A lone arginine stood near one end of the helical target site, with a patch of leucine and valine beside it and acidic residues on both sides. The target was a RelE/ParE family toxin from a type II toxin-antitoxin system of Pseudomonadota, and the starting design was a 63-residue minibinder. Nothing was measured in the laboratory: the structures were computed, and each effect was judged from the predicted interface.

Target sequence: MPELEWTELARADLLAIVDYISDDNPDAAQRLKDDIEAKTAKLSEYPKLYRPGRILGTRELVVWANYVIVYSEDPFVVRILRVLHAAQQWPPAAAVSSSNPASQ

Starting binder sequence: QSKKEKKKKRKKKYRKIIRETQAQMKALKAEVAAEGGRPTAAQADELLELKLKLIHAKKMAAQ

The binder met the target through its second helix. Binder A41 lay against target E8, A44 and D45 against R11, and L47 and L48 on the hydrophobic patch of L14, L15 and V18. Further along, binder K51 reached target D19 and S22, L52 met K33, I55 covered S22 and P26, and K59 paired with D27. Each mutant was made from the best design so far, called the parent.

## Mutant 1: positions 44 and 45

The short version for A to K at position 44 with D to L at position 45 was likely worse binding. Both parent residues had rested against target R11, and D45 had formed a salt bridge with it. The mutant could not be placed reliably. Removing an acid and adding a positive charge beside an arginine were both plausible liabilities, but their effects were not separated.

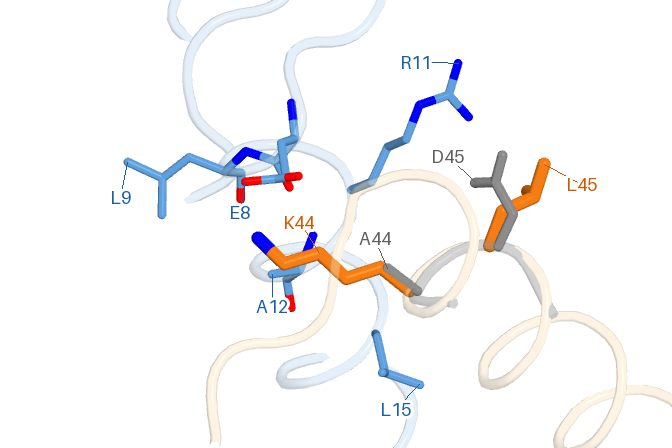
Substitutions A44K and D45L, overlaid on the parent's pose near target E8, R11 and L15, with old side chains gray, new ones orange and target residues blue. These views use one predicted model apiece and draw its polar contacts as dashes; the text goes by what most predictions agree on, which may be fewer bonds.

## Mutant 2: position 44

Grafting A to Q at position 44 onto the parent greatly loosened its predicted grip. The alanine methyl group had fitted against target R11, whereas glutamine yielded no dependable model of the complex. Since glutamine is uncharged, the result suggested a shortage of room here.

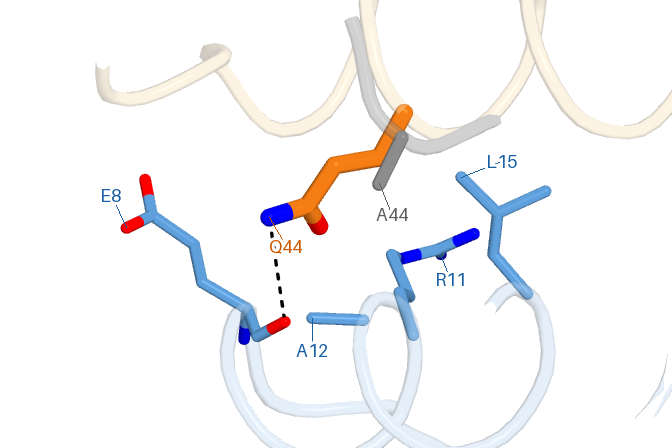
Substitution A44Q near target E8, R11, A12 and L15.

## Mutant 3: position 52

Next to the parent, the mutant with L to Y at position 52 was predicted to bind worse. The leucine had leaned on target K33, whose long hydrocarbon stem can serve as a nonpolar surface. The mutant's placement was uncertain, but a broad, rigid ring may have fitted that surface poorly.

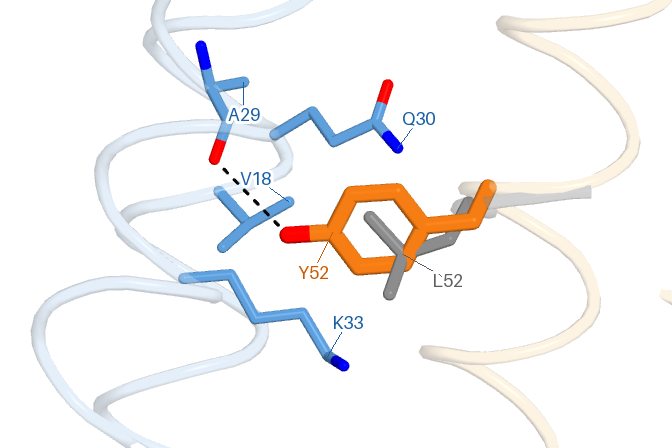
Substitution L52Y near target V18, Q30 and K33.

## Mutant 4: positions 41 and 59

For A to V at position 41 with K to R at position 59, the verdict was likely worse binding. These residues had held opposite ends of the interface, A41 touching target E8 and K59 pairing with target D27. Although arginine kept the positive charge, no trustworthy pose emerged, and neither substitution could be singled out.

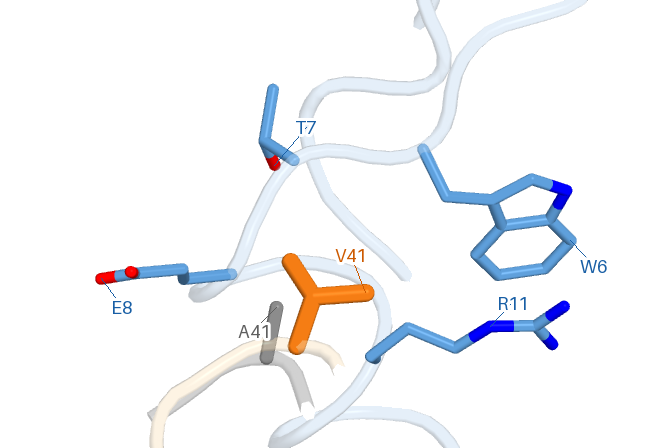
Substitution A41V near target W6, T7, E8 and R11.

## Mutant 5: position 47

Introducing L to V at position 47 sharply weakened the parent's modelled hold. Binder L47 had made a hydrophobic contact with target L15, and the mutant had no well-defined binding position. Valine is shorter and less favorable in a helix, so lost reach or a less stable helix could have been responsible.

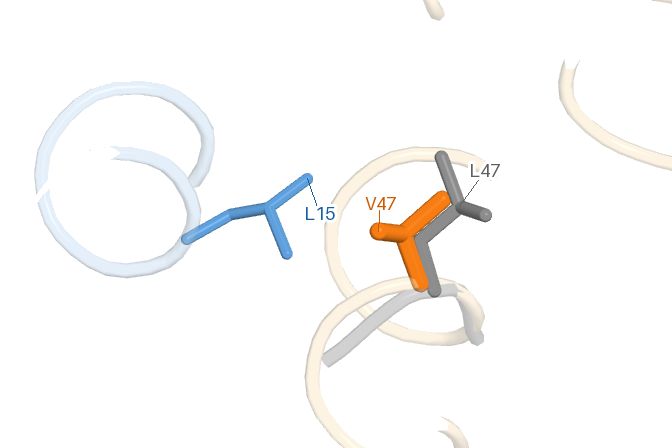
Substitution L47V, overlaid on the parent's pose beside target L15.

## Mutant 6: position 41

Compared with the parent, the mutant with A to T at position 41 was expected to bind less well. Alanine had sat against target E8, near the start of the binder's second helix. Threonine added a branch and a hydroxyl group, but the modelled complex was too uncertain to show whether either was the cause.

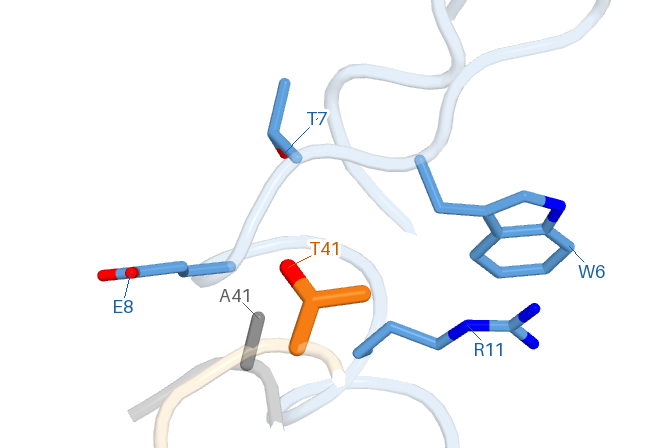
Substitution A41T near target W6, T7, E8 and R11.

## Mutant 7: position 51

In brief, K to R at position 51 meant likely better binding. Lysine had formed a salt bridge with target D19 and a hydrogen bond to target S22. Arginine kept the bridge and lay against both residues, without the hydrogen bond. Elsewhere, binder K29 gained a salt bridge to D19, while binder L48 lost contact with target L15 and binder K59 lost its bridge to target D27. Fuller engagement of D19 may have outweighed those losses. This mutant became the parent.

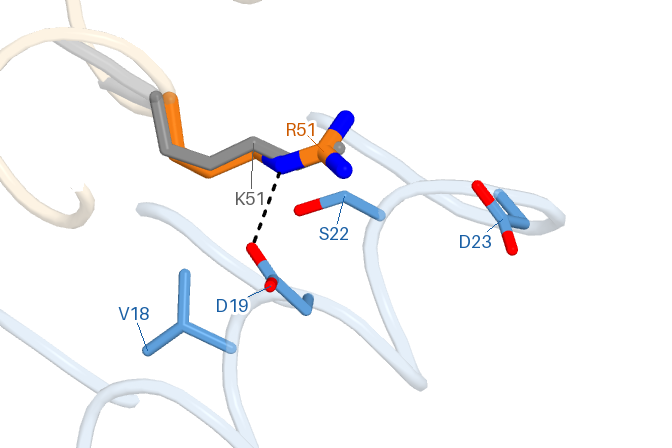
Substitution K51R near target V18, D19, S22 and D23.

## Mutant 8: position 47

Placing L to Y at position 47 in the new parent greatly loosened its computed grip. The leucine contact with target L15 had no identifiable replacement, because the mutant could not be positioned with confidence. With both a smaller and a larger side chain faring badly, the site appeared to favor leucine's particular shape.

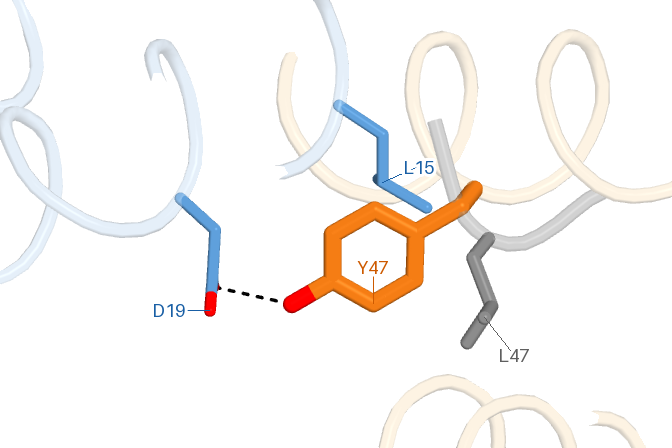
Substitution L47Y near target L15 and D19.

## Mutant 9: positions 45 and 52

Relative to the parent, the mutant with D to W at position 45 and L to Y at position 52 was predicted to bind far worse. Aromatic rings replaced both the acid paired with target R11 and the leucine resting on target K33, and no reliable complex resulted. Tyrosine had already been unfavorable alone in the earlier parent, so the cost of losing D45 remained unresolved.

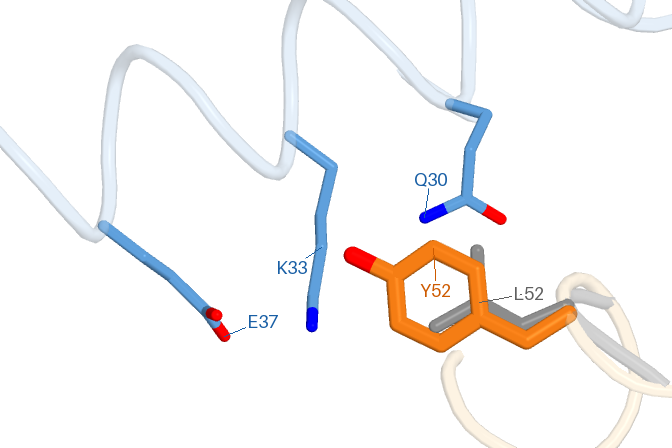
Substitution L52Y, overlaid on the parent's pose near target Q30, K33 and E37.

## Mutant 10: position 59

The short version for K to A at position 59 was likely much worse binding. In this parent the lysine only grazed target D27, yet alanine left the binder without a settled pose. So faint a contact did not explain the size of the loss, although longer-range attraction to the acid may have mattered.

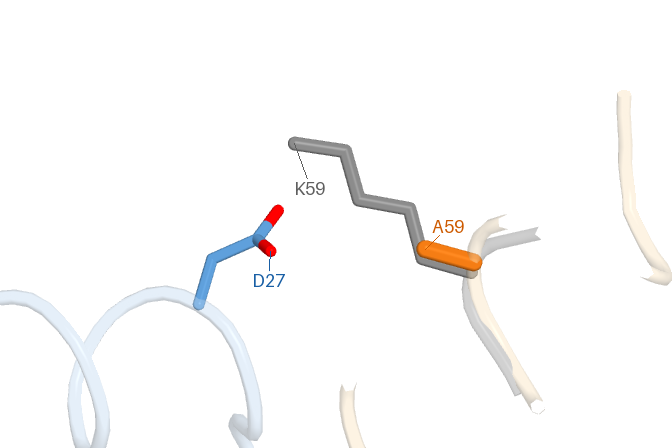
Substitution K59A, overlaid on the parent's pose beside target D27.

## Mutant 11: position 48

Grafting L to Q at position 48 onto the parent severely weakened its predicted hold. The leucine had nestled against target L14 and V18, and the mutant gave no credible arrangement of the two chains. A polar amide was probably ill suited to this hydrophobic patch, which offered little to compensate for lost hydrogen bonds with water.

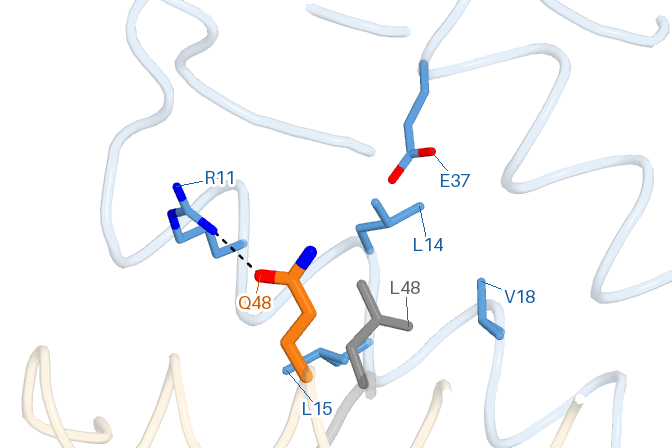
Substitution L48Q near target R11, L14, L15 and V18.

## Mutant 12: position 55

Next to the parent, the mutant with I to Y at position 55 bound far worse in the prediction. Isoleucine had rested on the ring of target P26. The tyrosine mutant could not be located reliably on the target, possibly because its longer side chain crowded a spot suited to a compact one.

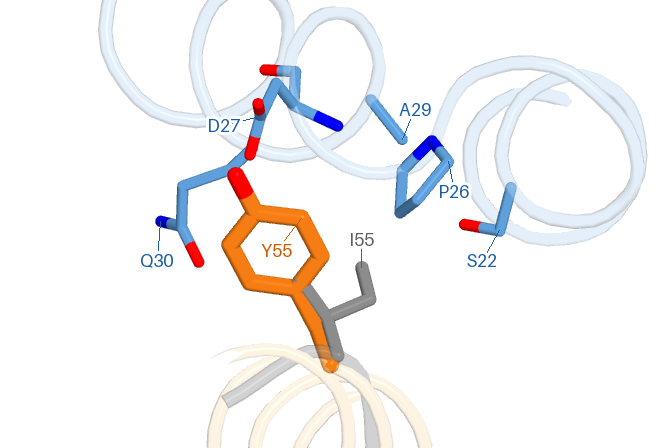
Substitution I55Y, overlaid on the parent's pose near target S22, P26, D27 and Q30.

## Mutant 13: positions 41 and 51

For A to I at position 41 with R to L at position 51, the verdict was likely no change. Isoleucine still touched target E8 but lacked the backbone hydrogen bond that A41 made in this parent. Leucine gave up the salt bridge to target D19 and the contact with S22, lying instead against V18 and D19. Binder L48 regained target L15 and binder K59 regained its bridge to target D27, while binder D45 no longer lay closely against target R11.

Gains and losses may have cancelled, but the pair showed that the predicted complex could survive without a charge at position 51. The parent was retained.

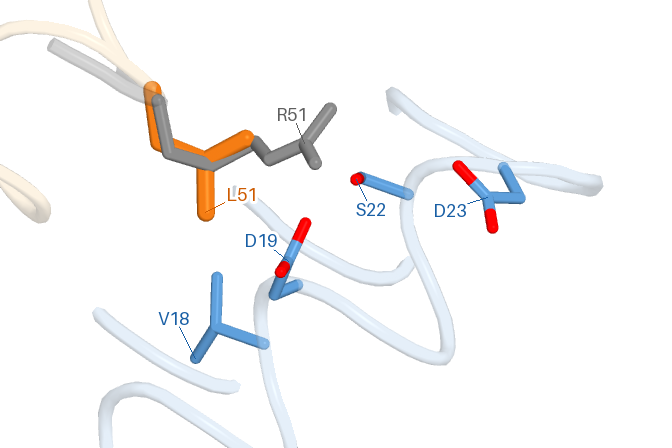
Substitution R51L near target V18, D19, S22 and D23.

## Mutant 14: position 51

Introducing R to S at position 51 greatly loosened the modelled grip. The arginine had covered target D19 and S22 and paired with D19, whereas serine produced no dependable pose. Because the leucine-containing mutant had held its ground, lost charge seemed an insufficient explanation. Serine probably offered too little nonpolar surface.

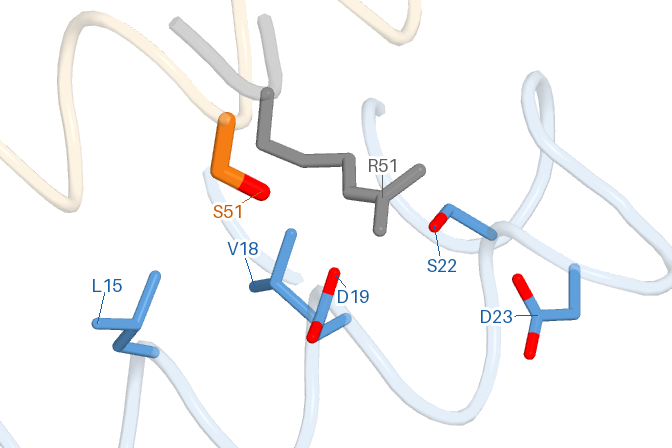
Substitution R51S near target L15, V18, D19 and S22.

## Mutant 15: positions 33 and 51

Compared with the parent, the mutant with A to K at position 33 and R to K at position 51 was expected to bind worse. Binder position 33, in the first helix, made no lasting target contact in either form. K51 kept the salt bridge to target D19 and restored the hydrogen bond to S22, but the bridge from binder K29 to D19 disappeared. This mirrored mutant 7, pointing to the reversion without excluding an effect of position 33.

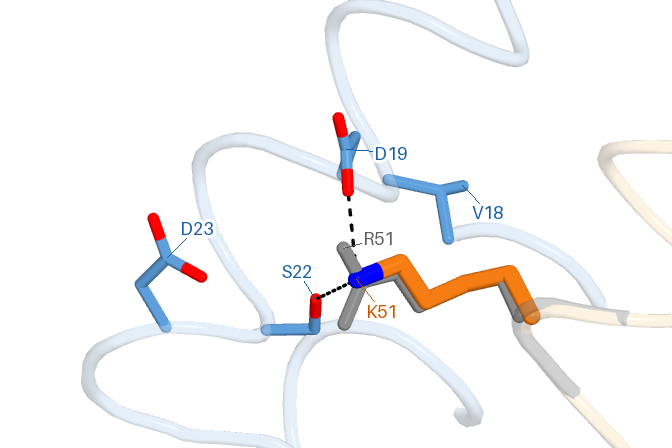
Substitution R51K near target V18, D19, S22 and D23.

## Mutant 16: positions 49 and 52

In brief, E to A at position 49 with L to M at position 52 meant likely much better binding. Position 49 had no persistent target contact before or after, and methionine lay against target K33 as leucine had. Binder L48 now also reached K33, and binder K59 recovered its salt bridge with target D27.

Flexible methionine may have let the helix settle more closely, while alanine may have stabilized the helix itself. Neither substitution was tested alone, and both were carried into the new parent.

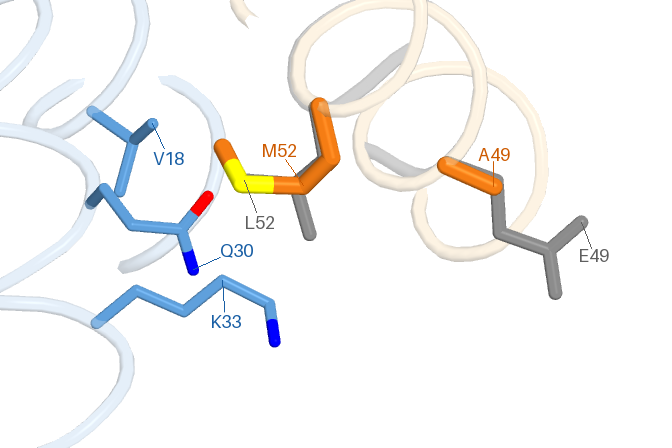
Substitutions L52M and E49A near target V18, Q30 and K33.

## Mutant 17: position 59

Placing K to I at position 59 in this parent sharply weakened its computed hold. Isoleucine could not reproduce the lysine's salt bridge with target D27, and the mutant's position on the target became uncertain. Together with the alanine result, this suggested that a positive charge was useful at this end of the helix.

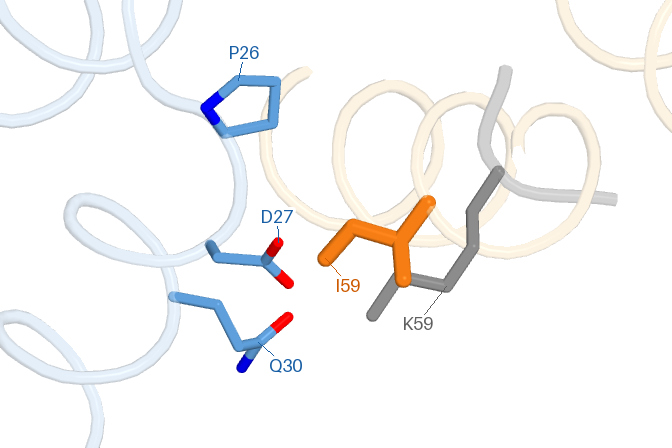
Substitution K59I near target P26, D27 and Q30.

## Mutant 18: position 51

Relative to the parent, the mutant with R to V at position 51 was predicted to bind better. Valine stayed against target D19 but lost the salt bridge and the contact with S22. Binder A41 also lost its close fit against target E8. These contacts did not explain the gain. Valine may have supplied the nonpolar bulk that serine lacked while binder K29 continued to pair with D19. This mutant became the parent.

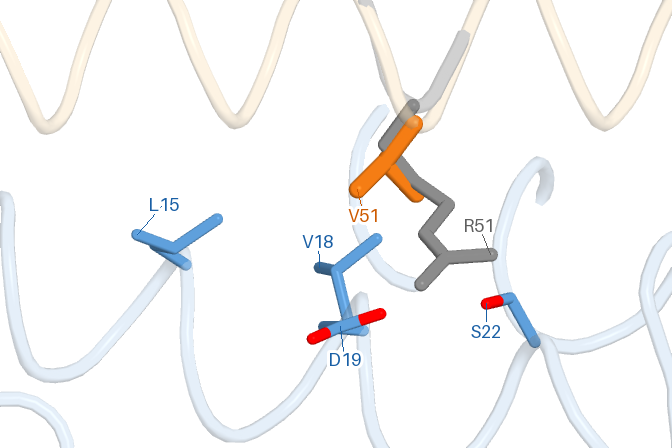
Substitution R51V near target L15, V18, D19 and S22.

## Mutant 19: positions 2 and 59

The short version for S to L at position 2 with K to I at position 59 was likely much worse binding. Position 2 had no stable target contact in either form. Lysine had only brushed target D27 in this parent, whereas isoleucine lay against both P26 and D27. New contacts joined binder V51 to target V18, binder I55 to target A29 and binder K58 to target P26, while binder P39 left target A12.

The added contacts did not account for the decline. Isoleucine had also fared badly alone in mutant 17, making the loss of lysine the likelier cause.

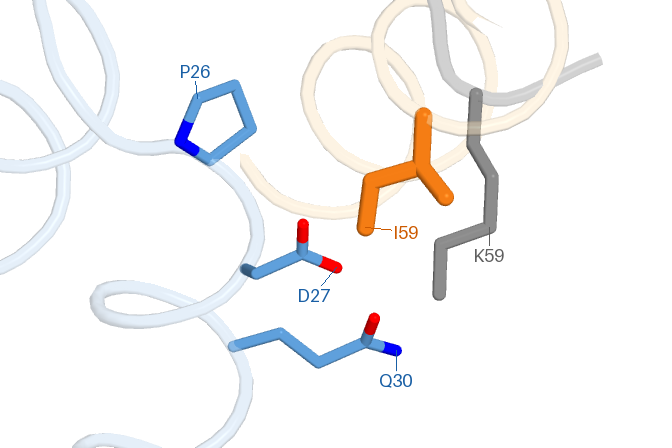
Substitution K59I near target P26, D27 and Q30.

## Final design and target preferences

The best design was mutant 18, which differed from the start by E to A at position 49, K to V at position 51 and L to M at position 52. It was predicted to bind far better than the starting design, and its interface was modelled with confidence.

Final binder sequence: QSKKEKKKKRKKKYRKIIRETQAQMKALKAEVAAEGGRPTAAQADELLALVMKLIHAKKMAAQ

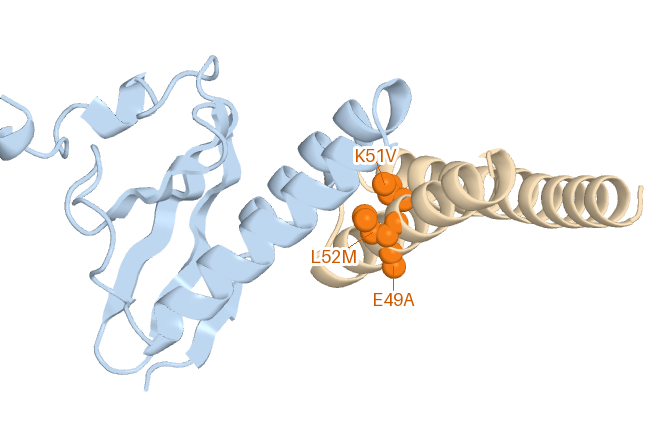
The final complex, with the target pale blue, the binder pale orange and the side chains that differ from the start shown as orange spheres.

The predictions favored a helix with well-fitted aliphatic side chains at its center. These were binder L47 on target L15, L48 on L14, L15, V18 and K33, and I55 on S22 and P26. Methionine at position 52 met target Q30 and K33, though its benefit was seen only together with A49. At position 51, valine was preferred to arginine, and arginine to lysine, which suggested that some bulk mattered more than charge.

Around this core, the predictions favored a small alanine at position 44 against target R11 and alanine at position 41, whose backbone hydrogen-bonded to target E8. Binder D45 paired with target R11 and binder K29 with target D19, although neither was tested alone. Lysine was favored at position 59 near target D27, even though it made no firm contact in the final model.

The predictions argued against tyrosine at positions 47, 52 and 55, valine at 47, glutamine at 44 or 48, threonine at 41, serine at 51, and alanine or isoleucine at 59.